The target was an HTH luxR-type domain-containing protein from Pseudomonadota, possibly a single domain of it, with this sequence: MNDAFHVEPLSCREKEMLKSLFNGISNREIAGRLFVSENTVKFHLKNIYSKLGVGNRLQAINAARALRLID

The starting binder was a nanobody (VHH) of 117 residues: QVQLVESGGGLVQAGGSLRLSCAASGIEIRTYHMAWYRQDPGKQRALVARIAIVGSTNYDDSVKGRFTISRDNAKNTVHLQMNSLKPEDTAVYYCNARSPLSPLDYWGQGTQVTVSS

Backbone model:
Amino acid sequence: MNDAFHVEPLSCREKEMLKSLFNGISNREIAGRLFVSENTVKFHLKNIYSKLGVGNRLQAINAARALRLID
Amino acid sequence: QVQLVESGGGLVQAGGSLRLSCAASGIEIRTYHMAWYRQDPGKQRALVARIAIVGSTNYDDSVKGRFTISRDNAKNTVHLQMNSLKPEDTAVYYCNARSPLSPLDYWGQGTQVTVSS
């Protein structure tokens, strides 16, 4: 059995993307700011959700608050 | 100084129940993913159950429906309710804490669970 909790922590880029979610910035806007496609943003969000143990945007925002990454 | 202290292990007959506890000090578990691992002689530690910072849980297939992980952030404790115990559940059980913000994790000393037939 794999140890899912040996997965790397959030990267600096992932932390910044998570902060953008809290500020209401859409995937399209995030993609524009990072010069990547919306599909690339979705891929990163999936990884962020996995690392936080959440399944959706609202849960991710709640996790970010608990981690003191946002006000 | 961070410590995780397991308790609640012991000897129990097959079909019985145990409740393991993990008391944390030096950290607030609210910001940690918490997990229980087991170690069989001569093997590496294997994940049994985990509970994320927002409360979502995952279980090894062998324990689904029999074991329940829970956390109490106010008391800084994590529990593993072990029901319908089988001899193959015999192992040392370890508490683990891991932050999504850091590669460092913490381990307890382990508690022995022995299930007799």

The site combined the target's N-terminal stretch, from D3 to L10, with a helix end and loop at K51 to V54 and a largely nonpolar patch from A63 to L69. Residues are numbered sequentially along each chain, not by an antibody scheme. All structures and outcomes here were computed rather than measured, with each effect on binding inferred from the interface of a predicted complex.

In the starting model, the binder's CDR1 hydrogen-bonded through R30 to the backbone of target A66 and through H33 to that of target K51. Binder T31 lay against target L67, and binder H33 against target L52. In CDR2, R50 rested on target F5, A52 and S56 met target G53, and I53 and V54 together covered target V54, A63 and L67. In CDR3, P100 and L101 also reached target L67, while R98 formed a salt bridge with target D3. The binder's framework residue Y37 hydrogen-bonded to the same aspartate.

Step 1 made the mutation V54→M in the binder's CDR2, and predicted affinity was much higher than for the starting design. The valine had packed against target V54 and A63. Methionine kept both contacts and extended to target N62. Its side chain is longer, unbranched and flexible, which probably let it lie along more of the helix surface while still offering nonpolar atoms to the target's valine and alanine. This design became the running best.

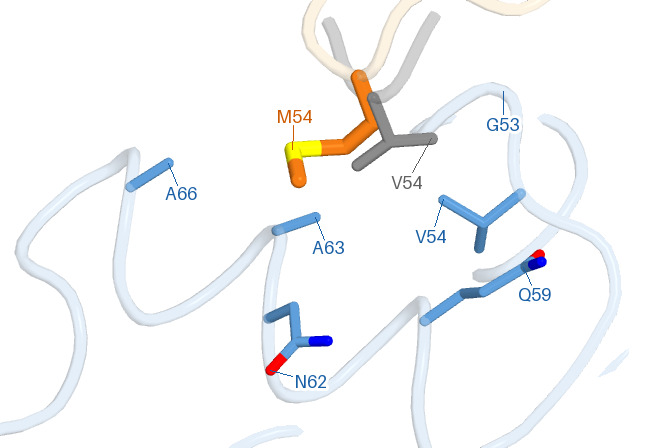
Binder V54→M beside target V54, N62 and A63, with the old side chain in gray, the new one in orange and target residues in blue. Throughout, dashed lines are the polar contacts of just the one model drawn; only those that persist from model to model count as bonds in the text.

Step 2 combined L101→I and P103→D in CDR3, giving higher predicted affinity than the running best. Like the leucine before it, binder I101 sat against target L67 and L69, and its backbone now also hydrogen-bonded to target K15. Binder P103 had rested on target P9, whereas the aspartate only grazed it. Nearby, binder P100 lost its contact with target L52. The new hydrogen bond may have outweighed the lost packing, but the mutations came together and neither could be credited alone. Both were carried forward.

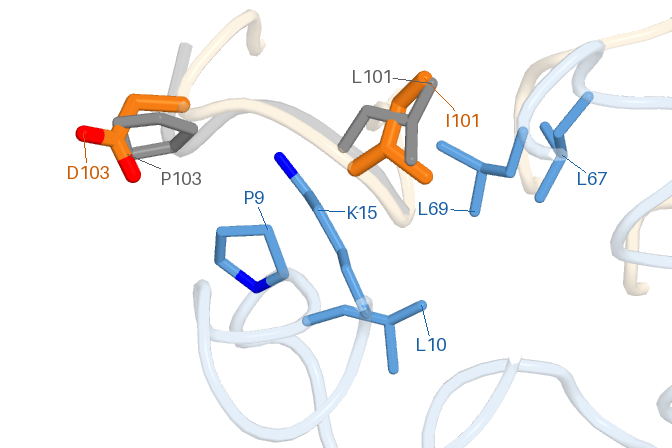
Binder L101→I and P103→D with target P9, L10, K15, L67 and L69.

Step 3 paired T57→I in CDR2 with S102→V in CDR3. Predicted affinity was lower, and the running best stood. Binder position 57 had no lasting contact with the target as either residue, and position 102 only brushed target P9 before and after, so the added nonpolar surface found little to cover. Elsewhere, binder S56 lost its hydrogen bond to the backbone of target G53, binder R98 gained one to the backbone of target V7, and binder R30 came close to the similarly charged target R68. The cost could not be assigned to either mutation from this step.

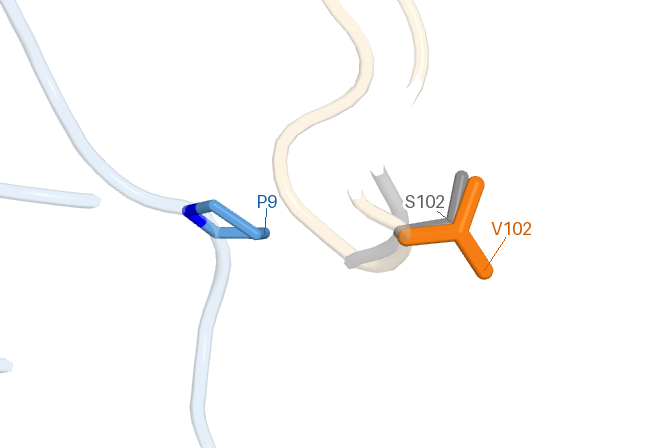
Binder S102→V next to target P9.

In step 4, P100→Y in CDR3 made predicted affinity much lower. In the running best, the proline lay against target L67 while its backbone hydrogen-bonded to the backbone of target L10, so one residue linked two parts of the site. The tyrosine design could not be placed reliably on the target, leaving no new contacts to interpret. Tyrosine both adds bulk and removes the ring that restrains proline's backbone, and either change could have disturbed the loop. Proline was retained.

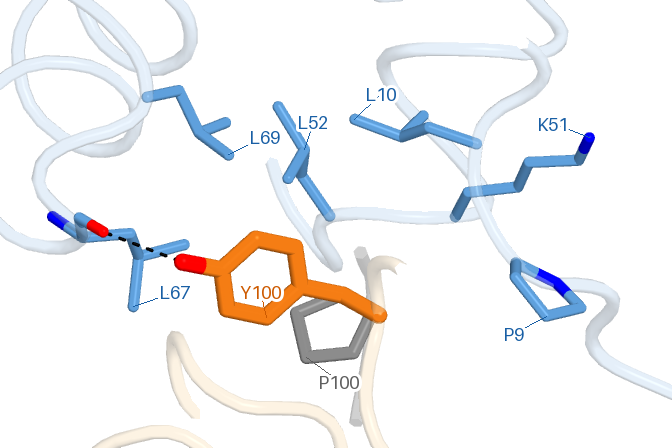
Binder P100→Y among target P9, L10, L52 and L67.

Step 5 introduced I53→S in CDR2, for which predicted affinity was far lower. Isoleucine had covered target A63 and L67, neighbours on one face of a helix. Serine made only glancing contact with target L67, and the adjacent binder A52 no longer packed against target G53. A small polar side chain was probably a poor partner for this nonpolar surface, which offers a hydroxyl little in exchange for the water it gives up. The mutation was dropped.

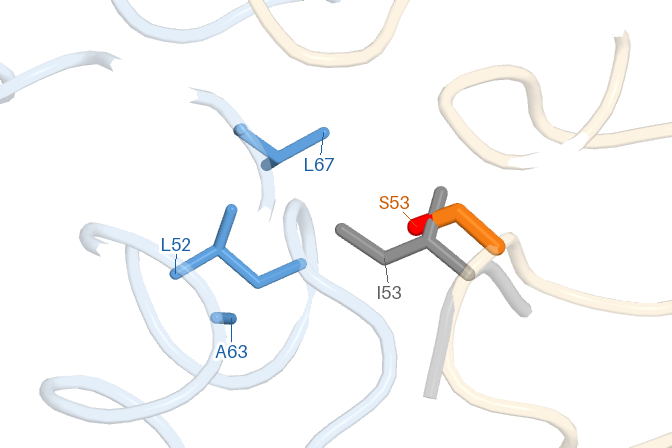
Binder I53→S facing target L52, A63 and L67.

With S99→V in CDR3, step 6 gave much lower predicted affinity than the running best. The serine had only skimmed target P9, and the valine design yielded no dependable binding geometry. So slight a contact did not explain so large a loss. One possibility was that serine supported the shape of the loop just ahead of binder P100, where a branched, nonpolar side chain did not fit. Serine stayed.

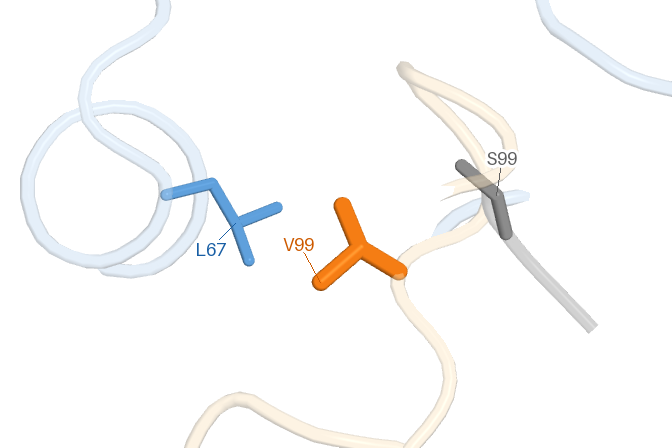
Binder S99→V with target L67.

Step 7 tried T57→Q in CDR2 and left predicted affinity about the same. Neither threonine nor glutamine engaged the target consistently. The hydrogen bond from binder S56 to the backbone of target G53 disappeared, as in step 3, but here without an evident penalty. That suggested the loss of this bond alone was not what had held the earlier pair back. The running best kept T57.

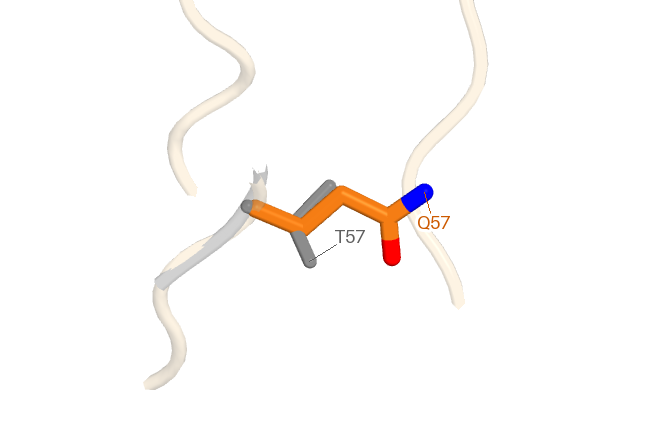
Binder T57→Q, with no target residue near enough to be drawn.

Step 8 made P100→G in CDR3, and predicted affinity came out far lower. Proline's packing on target L67 and backbone bond to target L10 gave way to a complex too uncertain to read. Glycine has no side chain to clash, so excess bulk could not account for both this result and that of tyrosine. It is also the most flexible residue, which pointed to lost backbone restraint as a shared cause. The mutation was not kept.

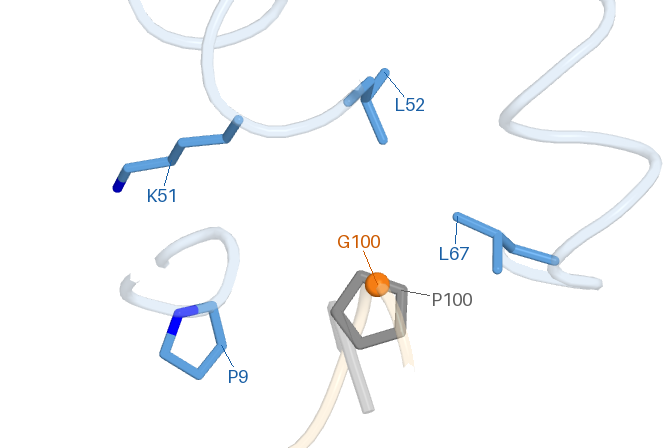
Binder P100→G near target P9, K51, L52 and L67.

The mutation in step 9 was P100→S, which also gave much lower predicted affinity. Again no trustworthy arrangement emerged to compare with proline's contacts at target L10 and L67. Serine is small and less flexible than glycine, but it has neither a ring nor much nonpolar surface. Roughly matching proline's size was apparently not enough, and the running best was unchanged.

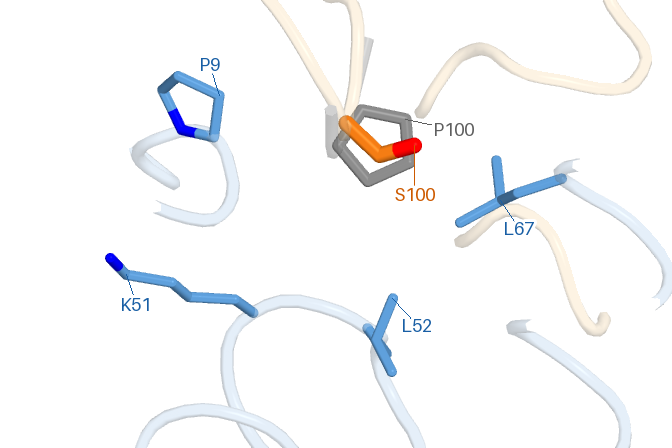
Binder P100→S with target P9, K51, L52 and L67.

Step 10 tested S102→I in CDR3. Predicted affinity was lower, so serine remained. Despite its size, isoleucine made no more than the same faint contact with target P9. Binder R98 gained a hydrogen bond to the backbone of target V7, as it had in step 3, and again the design did not come out ahead. Both steps put a branched, nonpolar residue at binder position 102, where it may have stayed exposed or shifted the loop. This made S102→V a plausible contributor to the earlier loss, without proving it.

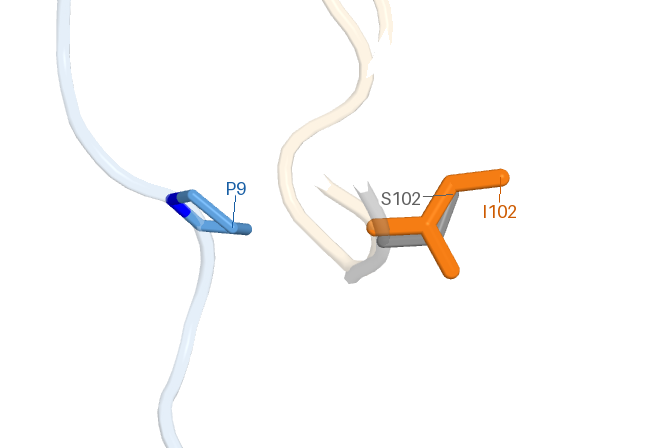
Binder S102→I beside target P9.

In step 11, A52→Y in CDR2 led to higher predicted affinity. Alanine had reached only target G53. Tyrosine kept that contact and added target V7 and L52, although binder R50 stopped packing against target F5. The broad aromatic side chain probably filled space between the target's N-terminal stretch and the helix end that a methyl group had left open. The mutation joined M54, I101 and D103 in the running best.

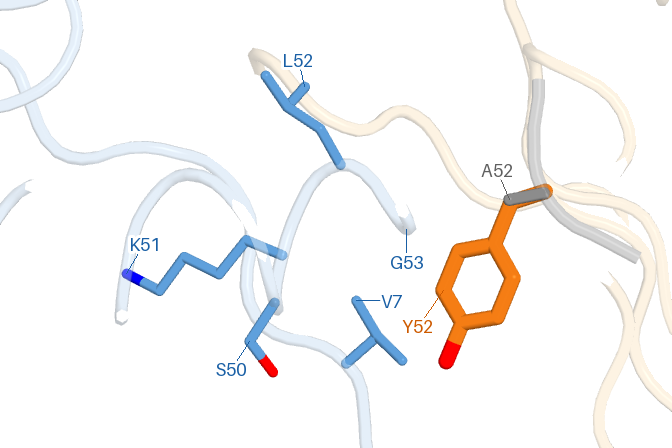
Binder A52→Y against target V7, K51, L52 and G53.

Step 12 made M54→L in CDR2, with essentially no change in predicted affinity. Leucine held on to target N62 and A63 but lost methionine's contact with target V54, while binder Y37 regained a hydrogen bond to target D3. Leucine and methionine both reached target N62, which the original valine had not. Nonpolar reach along the helix therefore seemed more important than methionine's sulfur. The running best kept methionine.

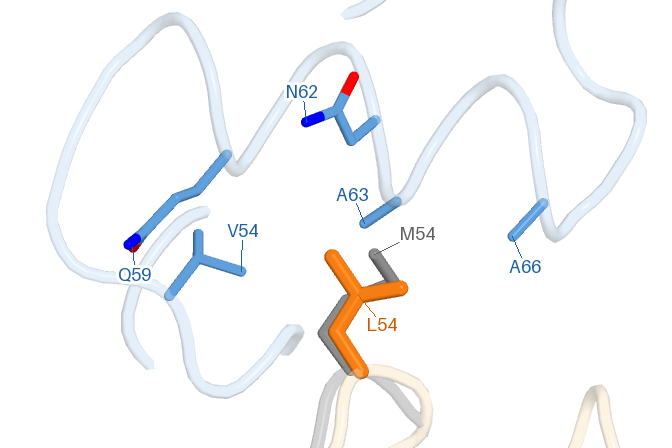
Binder M54→L alongside target V54, N62 and A63.

After D103→E in CDR3, in step 13, predicted affinity was about level with the running best. Both acidic residues only grazed target P9. Glutamate carries the same charge one methylene farther out, and the extra length found no new partner, as might be expected at the rim of an interface. Aspartate was retained.

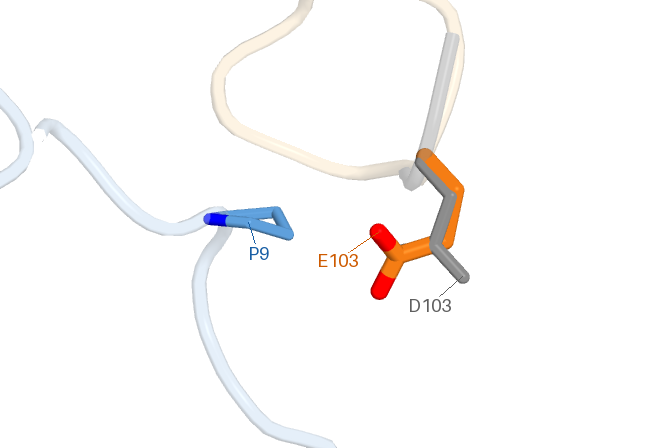
Binder D103→E near target P9.

Step 14 introduced P100→W in CDR3, and predicted affinity was much lower. The design had no reliable placement in which to look for proline's contacts with target L10 and L67. Tryptophan offers ample nonpolar surface, but that evidently could not stand in for a compact ring closed onto the backbone. It was not carried forward.

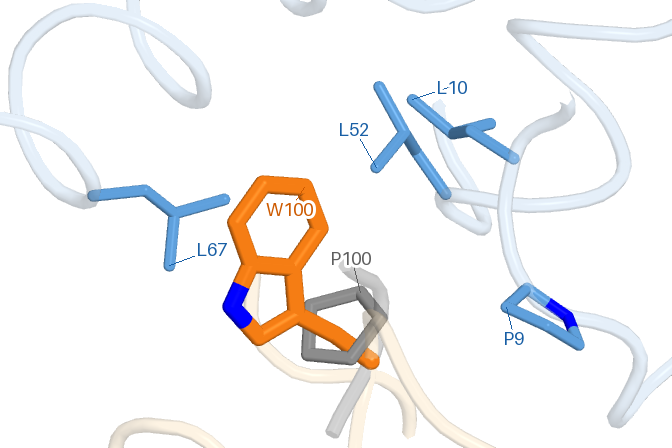
Binder P100→W amid target P9, L10, L52 and L67.

In step 15, P100→V left predicted affinity far lower than that of the running best. This time the contacts could be read: valine preserved the backbone hydrogen bond with target L10 and the packing on target L67, and it also packed against target L10. The contacts thus did not explain the loss. Proline may have held the loop in its binding shape beforehand, making the same interactions less costly to form. It stayed in place.

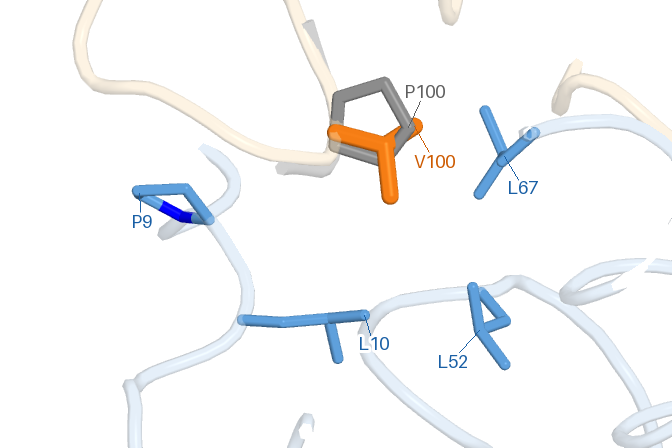
Binder P100→V beside target P9, L10, L52 and L67.

Step 16 tried Y52→F in CDR2, and predicted affinity hardly moved. Phenylalanine still lay against target L52 and G53 but lacked tyrosine's contact with target V7. The hydroxyl and that contact therefore appeared dispensable, and the gain over alanine more likely came from the ring covering the helix end. Tyrosine remained in the running best.

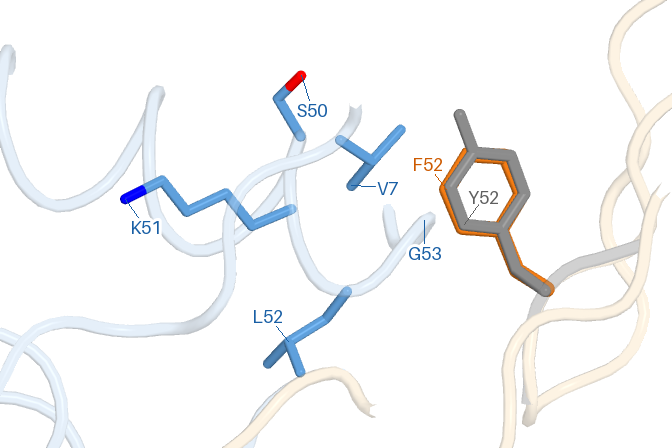
Binder Y52→F with target V7, K51, L52 and G53.

Step 17, N58→M in CDR2, produced a similar predicted affinity to the running best. Asparagine had been in marginal contact with target F5, and methionine made no persistent contact at all. There seemed to be little to lose at this position, and a longer, nonpolar side chain found nothing to gain. The mutation was not adopted.

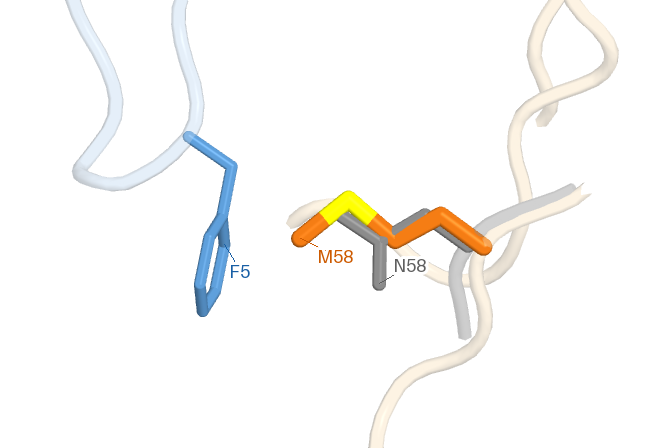
Binder N58→M near target F5.

Step 18 made P100→Q in CDR3. Predicted affinity was much lower, and proline was kept. Glutamine maintained the backbone bond with target L10 and the contact with target L67, added packing on target K51, and hydrogen-bonded to the backbone of target E8. Binder R98 also gained a bond to the backbone of target V7. As with valine, the added contacts gave no account of the result, which again fitted a need for proline's rigidity.

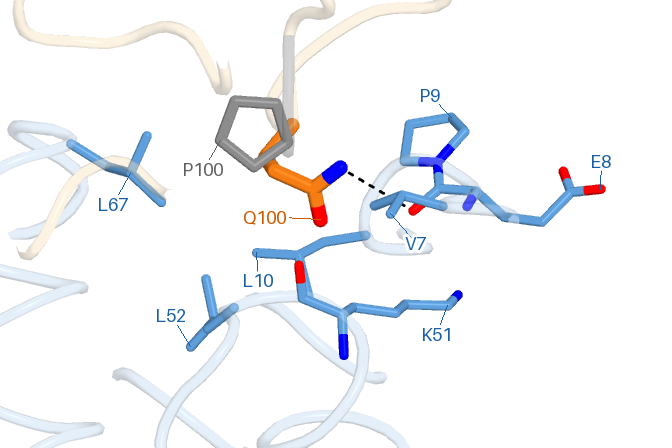
Binder P100→Q among target V7, E8, L10, K51 and L67.

In step 19, I53→V in CDR2 left predicted affinity essentially unchanged. Isoleucine had packed against target A63 and L67, whereas valine only brushed target L52 and L67. Serine had also given up that packing and fared far worse, so these contacts alone did not explain the difference. Valine's branched, nonpolar character may have been sufficient, although it was also tested beside binder Y52, which the serine design lacked. Isoleucine was retained.

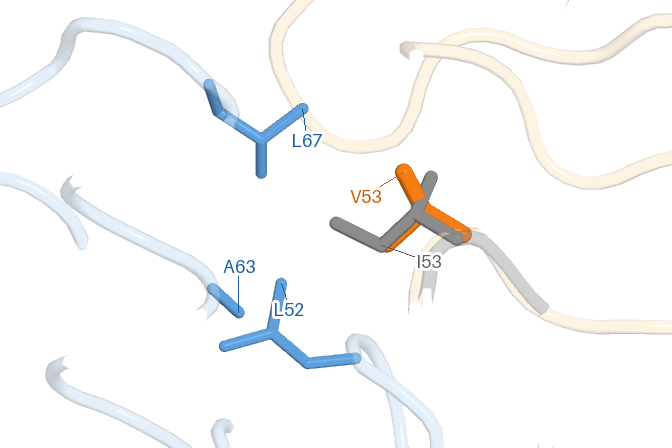
Binder I53→V opposite target L52, A63 and L67.

The best design overall was the one from step 11, carrying V54→M, L101→I, P103→D and A52→Y: QVQLVESGGGLVQAGGSLRLSCAASGIEIRTYHMAWYRQDPGKQRALVARIYIMGSTNYDDSVKGRFTISRDNAKNTVHLQMNSLKPEDTAVYYCNARSPISDLDYWGQGTQVTVSS

Its predicted affinity was much higher than that of the starting design, and its interface was modelled with moderate confidence. CDR1 kept its original contacts, and binder I101 lay against target K15 and L69. Along the target's N-terminal stretch, binder L47 packed against target F5, binder R50 bonded to the backbone of target F5 and rested on target V7, and binder R98 both packed against and hydrogen-bonded to target H6.

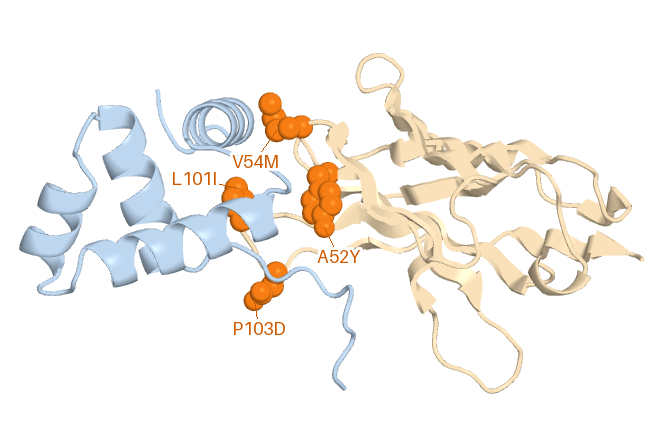
The whole final complex, with the target in pale blue, the binder in pale orange and the side chains that differ from the start as orange spheres.

Against this target, the predictions favored a CDR2 that covered the surface around target L52, G53, N62, A63 and L67 with largely nonpolar side chains. That meant an aromatic ring, tyrosine or phenylalanine, at binder position 52, isoleucine or valine at 53, and the longer methionine or leucine at 54. In CDR3 they favored proline at 100, bonded through its backbone to target L10 and resting on target L67, with serine retained at 99 and 102. Binder I101 and D103 were favored as a pair, and glutamate served about equally at 103.

The predictions argued against replacing binder P100, even with residues that made additional contacts. They also disfavored serine at binder position 53, valine at 99 and branched, nonpolar side chains at 102. The mutations tried at binder positions 57 and 58, which scarcely met the target, offered no predicted gain.